# A nanobody against a MoaD/ThiS family protein

How do you grip a surface where greasy side chains, charges and exposed backbone lie side by side? Burying the grease pays, but every polar group we cover needs a partner to replace its water. That is the problem this MoaD/ThiS family protein poses for our nanobody.

Here is the target: MRGFIVTVIVRFYGVLRDIISEKLELEVSGGEIPFTDLVGELLRRHPVLGKYIMLTERGVEVRGVTVLVNGRHIVFLGGDKALIRSGDIIDILPPLHGG

And here is the starting binder: QLQLQESGPGLVKPSETLSLTCTVSGGSVSSSDYYWGWIRQPPGKGLEWIGHIDHSGSTNYNPSLENRVTISVDTSKNQFSLKLSSVTAADTAVYYCARFTEDIRRWPFVDVRGQGTLVTVSS

Here is the predicted structure of the unmutated complex.
Amino acid sequence: MRGFIVTVIVRFYGVLRDIISEKLELEVSGGEIPFTDLVGELLRRHPVLGKYIMLTERGVEVRGVTVLVNGRHIVFLGGDKALIRSGDIIDILPPLHGG
Amino acid sequence: QLQLQESGPGLVKPSETLSLTCTVSGGSVSSSDYYWGWIRQPPGKGLEWIGHIDHSGSTNYNPSLENRVTISVDTSKNQFSLKLSSVTAADTAVYYCARFTEDIRRWPFVDVRGQGTLVTVSS
Repeated sequence: MRGFIVTVIVRFYGVLRDIISEKLELEVSGGEIPFTDLVGELLRRHPVLGKYIMLTERGVEVRGVTVLVNGRHIVFLGGDKALIRSGDIIDILPPLHGG
Repeated sequence: QLQLQESGPGLVKPSETLSLTCTVSGGSVSSSDYYWGWIRQPPGKGLEWIGHIDHSGSTNYNPSLENRVTISVDTSKNQFSLKLSSVTAADTAVYYCARFTEDIRRWPFVDVRGQGTLVTVSS
């Protein structure tokens, strides 16, 4: 048994759903990947997401989006170093509007 | 200093609505710099984000809860609240109200949190 694939579901909400899609399924080689690697793959496939999520030398930077991994806020899981595993569901919620 | 204090019933019957209030002192719920929200920790599990609300009344909710959750703000009392409808035993948890700050260069994070209140869903 060789060549494990991590399969994750990424779901987008609000304006993000409109500009990307409701969900994406991603396959990545390996058993687990850091969130930074997932962001890199998302930006490669959908560069428009870069308005809201960027990958820099300092790590992942966000413009008001909320990221959940299986319902848990990613900041509680280590942020850009959080480990993503096969079967994980990632929810990306858009920025809030101020009045 | 800013303080957040949860209040509400510690025992809620299945199928009813869990209702909590967070009283803010030493700061204002009307501040445009912050979000106000709720997190919970079920017994033996990690922290779960419920949702938050900004000064304009705009909300984001955990998608797994969004059809049962309402977060609102009462500026006259300097409070914000959580209502979670149709509860089951799975909703038993320690509930915390929290202030979230937005760092437009980094992650939003909890910078102040209440002490937590246990809510048990039981007959």

Every structure and every effect on binding here is a computer's prediction, not a measurement. Numbering is sequential along each chain, rather than by an antibody scheme.

At the outset, the binder's CDR1 and CDR2 loops gather around target L96, its framework covers target L68, F76 and L93, and its CDR3 sets W107 among hydrophobic side chains.

## Round 1: N60→M/P108→Y

If we make N60→M/P108→Y, predicted binding is far poorer, so we keep the start. There, N60 in CDR2 hydrogen-bonds to the backbone of target P94, and P108 in CDR3 rests against target V62. The variant cannot be placed reliably, so we can't tell which change hurts.

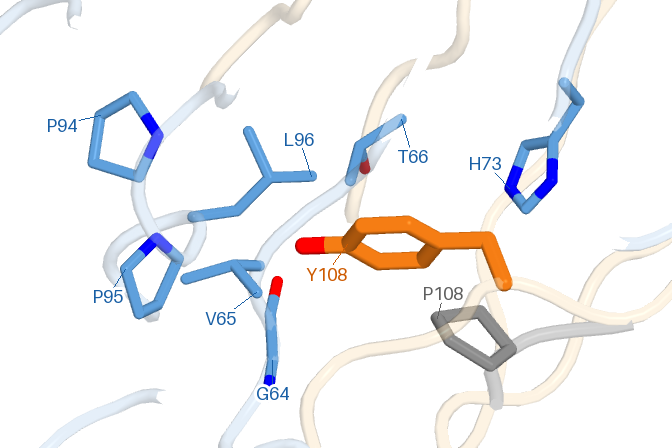
P108→Y laid onto the earlier pose near target T66 and H73, with the old side chain gray, the new one orange and the target blue. In every panel, a dashed line is a polar contact in that particular model; the text counts only contacts that most of the models share.

## Round 2: I104→D/R106→G

The I104→D/R106→G variant looks like a better binder in the prediction, and we carry both changes forward. In CDR3, D104 turns a glancing contact into a salt bridge and a backbone hydrogen bond with target R58. Removing R106 gives up links to target D80 and the R58 backbone, but binder R105 takes over that backbone bond. Charge pairing plausibly helps, though we can't divide the credit.

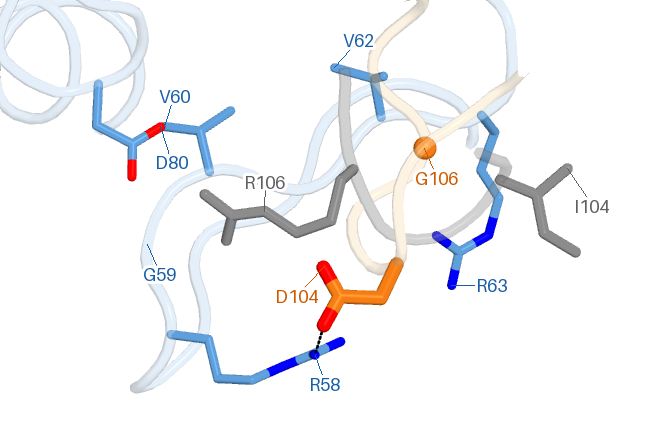
I104→D/R106→G with target R58, V62 and D80.

## Round 3: F109→D

For F109→D, the computed verdict is neutral for binding, and F109 stays. Neither side chain makes steady contact from this CDR3 position, which may be why such different chemistry matters so little.

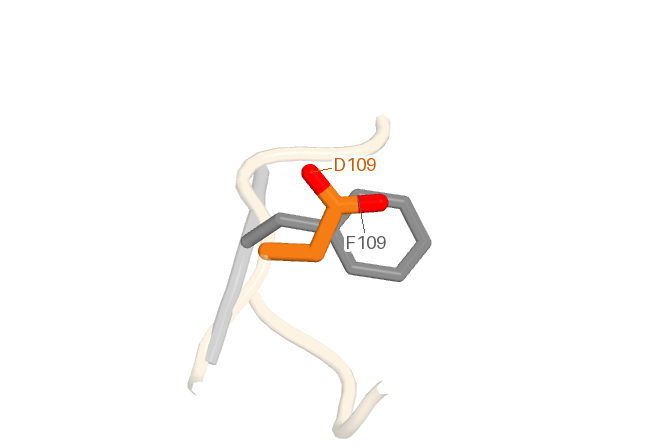
F109→D, with no target residue near enough to draw.

## Round 4: G106→V

With G106→V, the modelled association seems to deteriorate sharply. Glycine only grazes target V62, and the valine variant has no dependable pose. Perhaps a branched side chain disturbs the shape of CDR3, but the contacts can't tell us.

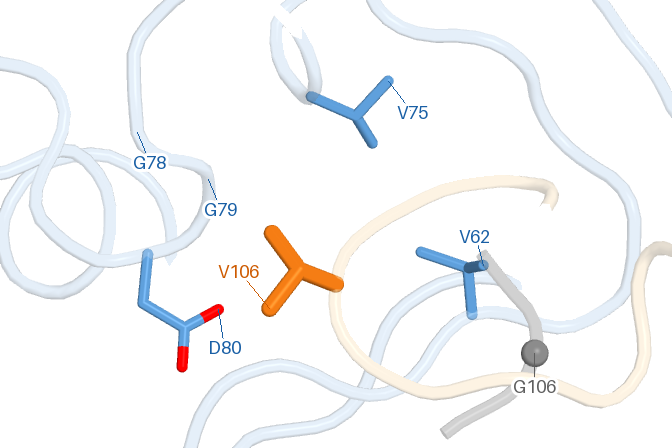
G106→V laid onto the earlier pose near target V62, V75 and D80.

## Round 5: N60→Y/R105→H

With N60→Y/R105→H included, we expect the binder to fall far short of the best design so far. Besides replacing N60, we remove an arginine that pairs with target D80 and lies along target R58 and E61. Histidine is shorter and mostly uncharged, but without a trustworthy pose we can't assign blame.

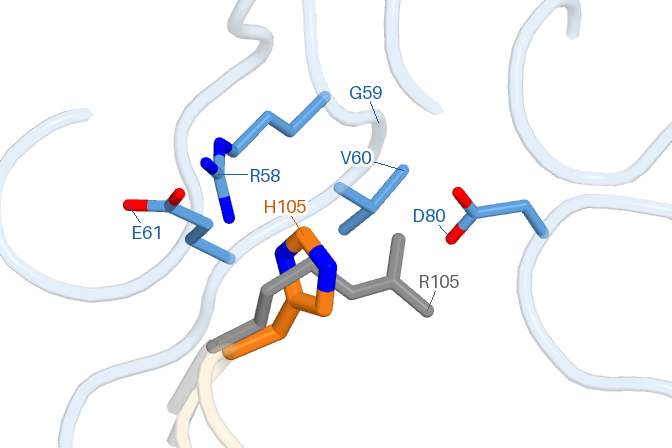
R105→H with target R58, E61 and D80.

## Round 6: Y35→A/W107→Y

If we make Y35→A/W107→Y, binding is predicted to be poorer. In CDR1, alanine hardly reaches target L96. In CDR3, tyrosine keeps part of tryptophan's hydrophobic seat but loses target F35 and V60, including a hydrogen bond to the V60 backbone. The smaller ring probably fills this site less well, though either change could contribute.

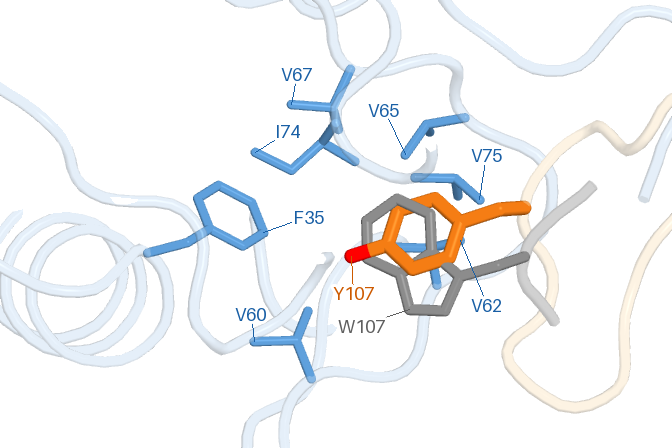
W107→Y among target F35, V60, V62, V67, I74 and V75.

## Round 7: Y35→V

The Y35→V variant is predicted to bind better than the best design so far, and we keep it. Valine touches target L96, just as tyrosine does, so the contacts don't explain the gain. A compact hydrophobic group may simply fit more comfortably beside that leucine.

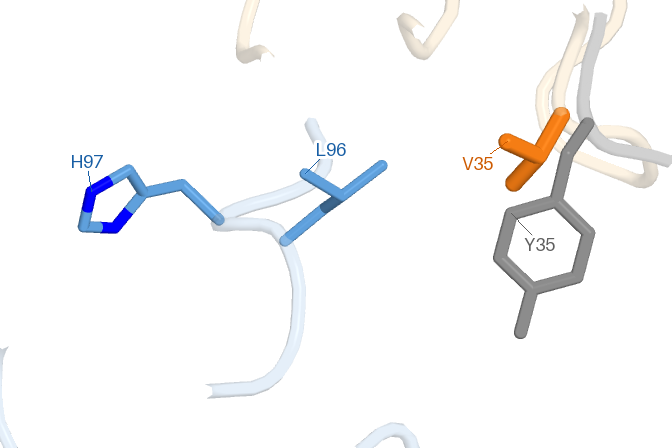
Y35→V beside target L96 and H97.

## Round 8: D54→Y/N60→I

The computed verdict on D54→Y/N60→I is that it destabilizes binding. Both new CDR2 residues still touch target L96, but position 54 loses its hydrogen bond to the backbone of target G98, and position 60 its bond to target P94. Binder V35 and H52 also let go of the leucine, suggesting that the added bulk disturbs the cluster.

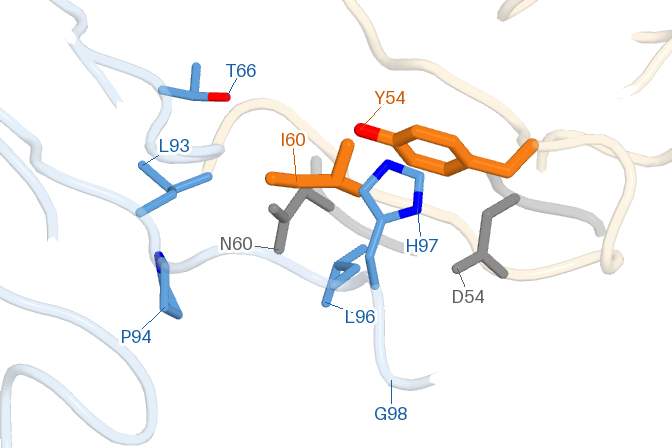
D54→Y/N60→I with target P94, L96 and G98.

## Round 9: R105→K/W107→M

With R105→K/W107→M, the predicted association weakens greatly. Lysine preserves nearly all of arginine's contacts, including the salt bridge to target D80. Methionine, however, keeps only target V62 from tryptophan's broad hydrophobic patch. Suspicion falls on the lost indole ring, although this pair doesn't isolate it.

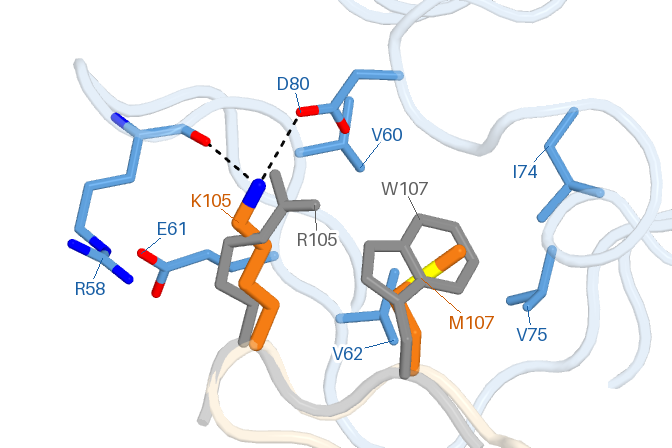
R105→K/W107→M with target V60, V62, I74 and D80.

## Round 10: V35→I/N60→Y

Carrying V35→I/N60→Y, the binder is expected to trail the best design so far by a wide margin. Y60 lies against target P94 and P95 without asparagine's hydrogen bond. Binder positions 35, 52, 54 and 60 all lose their packing against target L96, so the damage appears to spread across both loops.

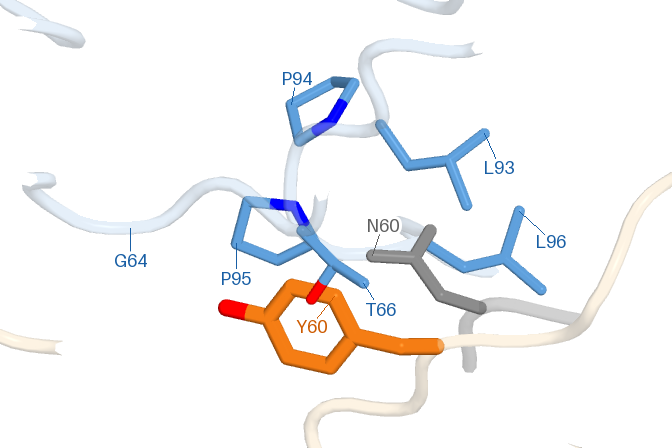
N60→Y with target P94, P95 and L96.

## Round 11: R105→N

If we make R105→N alone, predicted binding is far poorer. The backbone-to-backbone hydrogen bond with target V62 survives, but contacts with target R58, V60, E61 and D80 disappear. In this version of the loop, asparagine apparently can't compensate for what arginine supplies.

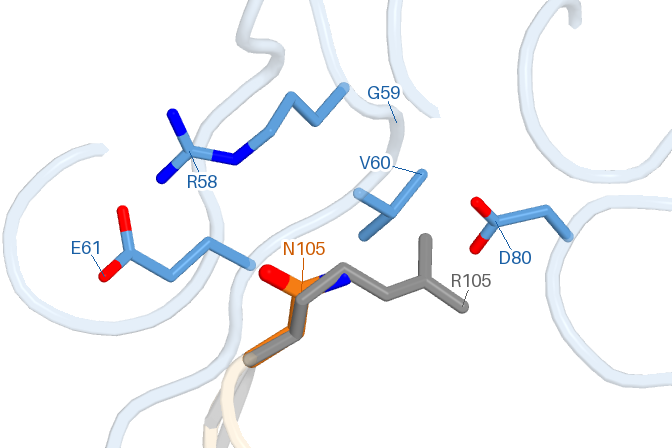
R105→N with target R58, V60, E61 and D80.

## Round 12: P108→L/F109→D

The P108→L/F109→D variant looks, as modelled, like a better binder, and both changes go forward. Where proline leans on target H73, L108 hydrogen-bonds to it through its backbone, perhaps using the amide hydrogen that proline lacks. D109 now touches target V75, and binder S56 and D104 gain hydrogen bonds to target G99 and R58, respectively. Since F109→D alone is neutral in an earlier design, the gain probably involves leucine or the combination.

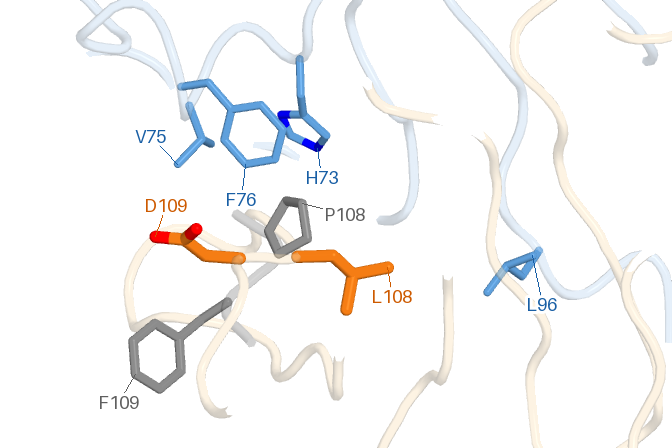
P108→L/F109→D with target H73, V75 and F76.

## Round 13: G106→F/D109→I

For G106→F/D109→I, the prediction is a less stable complex. F106 gains packing against target V62 and R63, and I109 still touches target V75. But binder D104 loses its salt bridge, and S56 and L108 lose their hydrogen bonds. The added hydrophobic contact seems not to repay those polar losses.

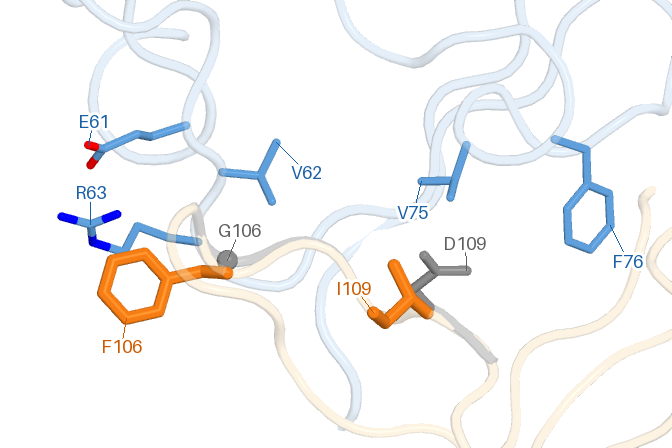
G106→F/D109→I with target V62, R63 and V75.

## Round 14: V35→R

With V35→R, the computed association seems to deteriorate. Arginine still touches target L96, but binder H52 no longer does, and S56 loses its bond to target G99. A long, charged side chain may unsettle its neighbours around the leucine.

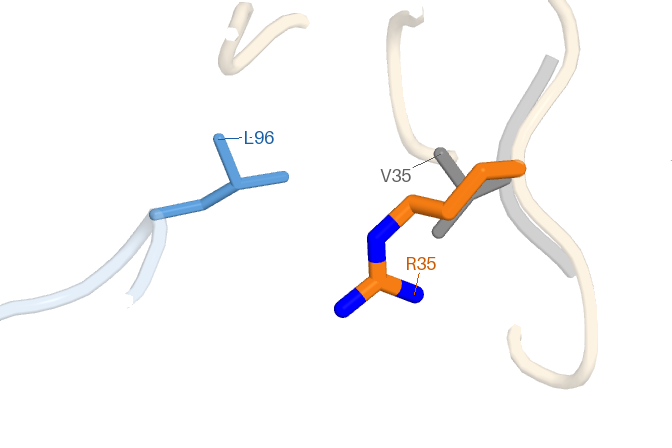
V35→R beside target L96.

## Round 15: H55→L/N60→Y

As long as it carries H55→L/N60→Y, we expect the binder to do far worse than the best design so far. Position 55 in CDR2 has no lasting contact either way. Y60 hydrogen-bonds to the backbone of target P94 and L96, yet binder V35 and H52 lose that leucine, and S56 loses target G99. The ring may be making its contacts at its neighbours' expense.

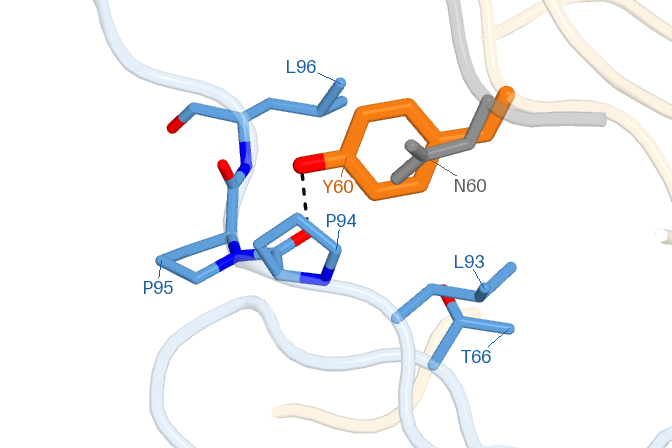
N60→Y with target L93, P94, P95 and L96.

## Round 16: R105→S

If we make R105→S, predicted binding is comparable, and we keep arginine. Serine retains target E61 and the backbone bond to target V62, while the salt bridge to target D80 goes, as does binder D104's to target R58. So those bridges seem dispensable here. The contacts don't explain why asparagine fares so much worse, though that round has different residues at binder positions 108 and 109.

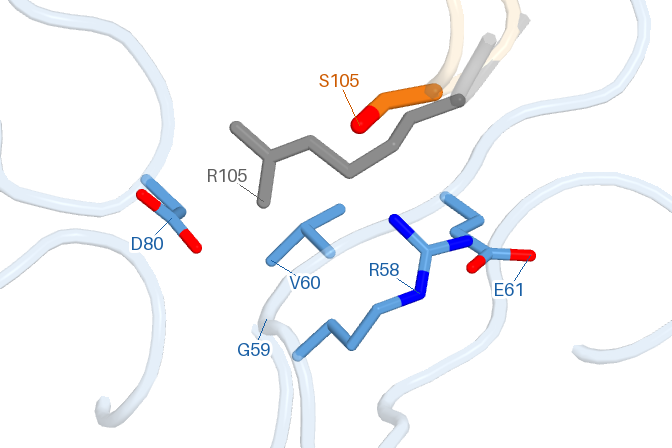
R105→S with target R58, E61 and D80.

## Round 17: L108→F

The L108→F variant looks neither better nor worse in the prediction, so leucine stays. Phenylalanine merely brushes target H73, without the hydrogen bond, and binder S56 loses target G99. A new backbone bond from framework L47 to target R72 may compensate.

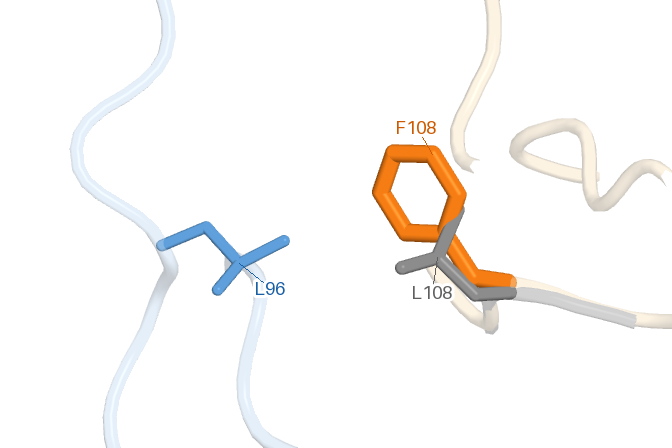
L108→F with target L96.

## Round 18: Y61→F

With Y61→F included, we expect the binder to track the best design so far closely, and tyrosine stays. Either ring only skims target L93 from CDR2, so the hydroxyl appears to add little.

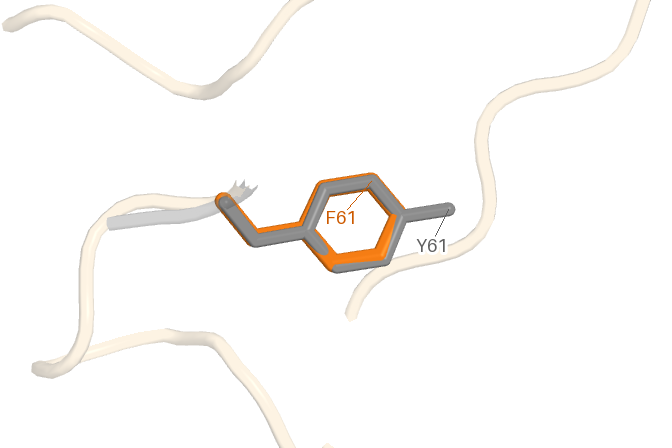
Y61→F, with no target residue close enough to show.

## The overall best: Y35→V/I104→D/R106→G/P108→L/F109→D

The best of the series has a confidently modelled interface and is predicted to bind far better than the start.

Here is its sequence: QLQLQESGPGLVKPSETLSLTCTVSGGSVSSSDYVWGWIRQPPGKGLEWIGHIDHSGSTNYNPSLENRVTISVDTSKNQFSLKLSSVTAADTAVYYCARFTEDDRGWLDVDVRGQGTLVTVSS

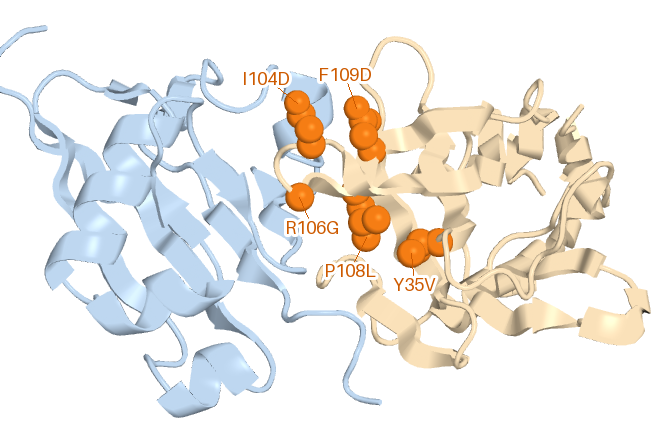
The whole final complex, with the target pale blue, the binder pale orange and side chains that differ from the start as orange spheres.

So what does this target want? The predictions favor two hydrophobic anchors. Binder W107 spans target F35, V60, V62, V67, I74 and V75, while target L96 is surrounded by a compact binder V35 and by H52, D54, S58 and N60. Framework I39, L47, W49 and P63 add further nonpolar packing.

In CDR3, they favor D104 together with G106, and L108 together with D109, in a loop that hydrogen-bonds through its backbone to target R58, V62 and H73. That loop accepts arginine or serine at 105, and leucine or phenylalanine at 108.

They argue against tyrosine or arginine at binder position 35, asparagine at 105 and valine at 106. They also favor keeping the small, polar N60 and the broad ring of W107, though all replacements there come paired with another change. Above all, they suggest avoiding bulk that gains a local contact while costing the neighbours theirs.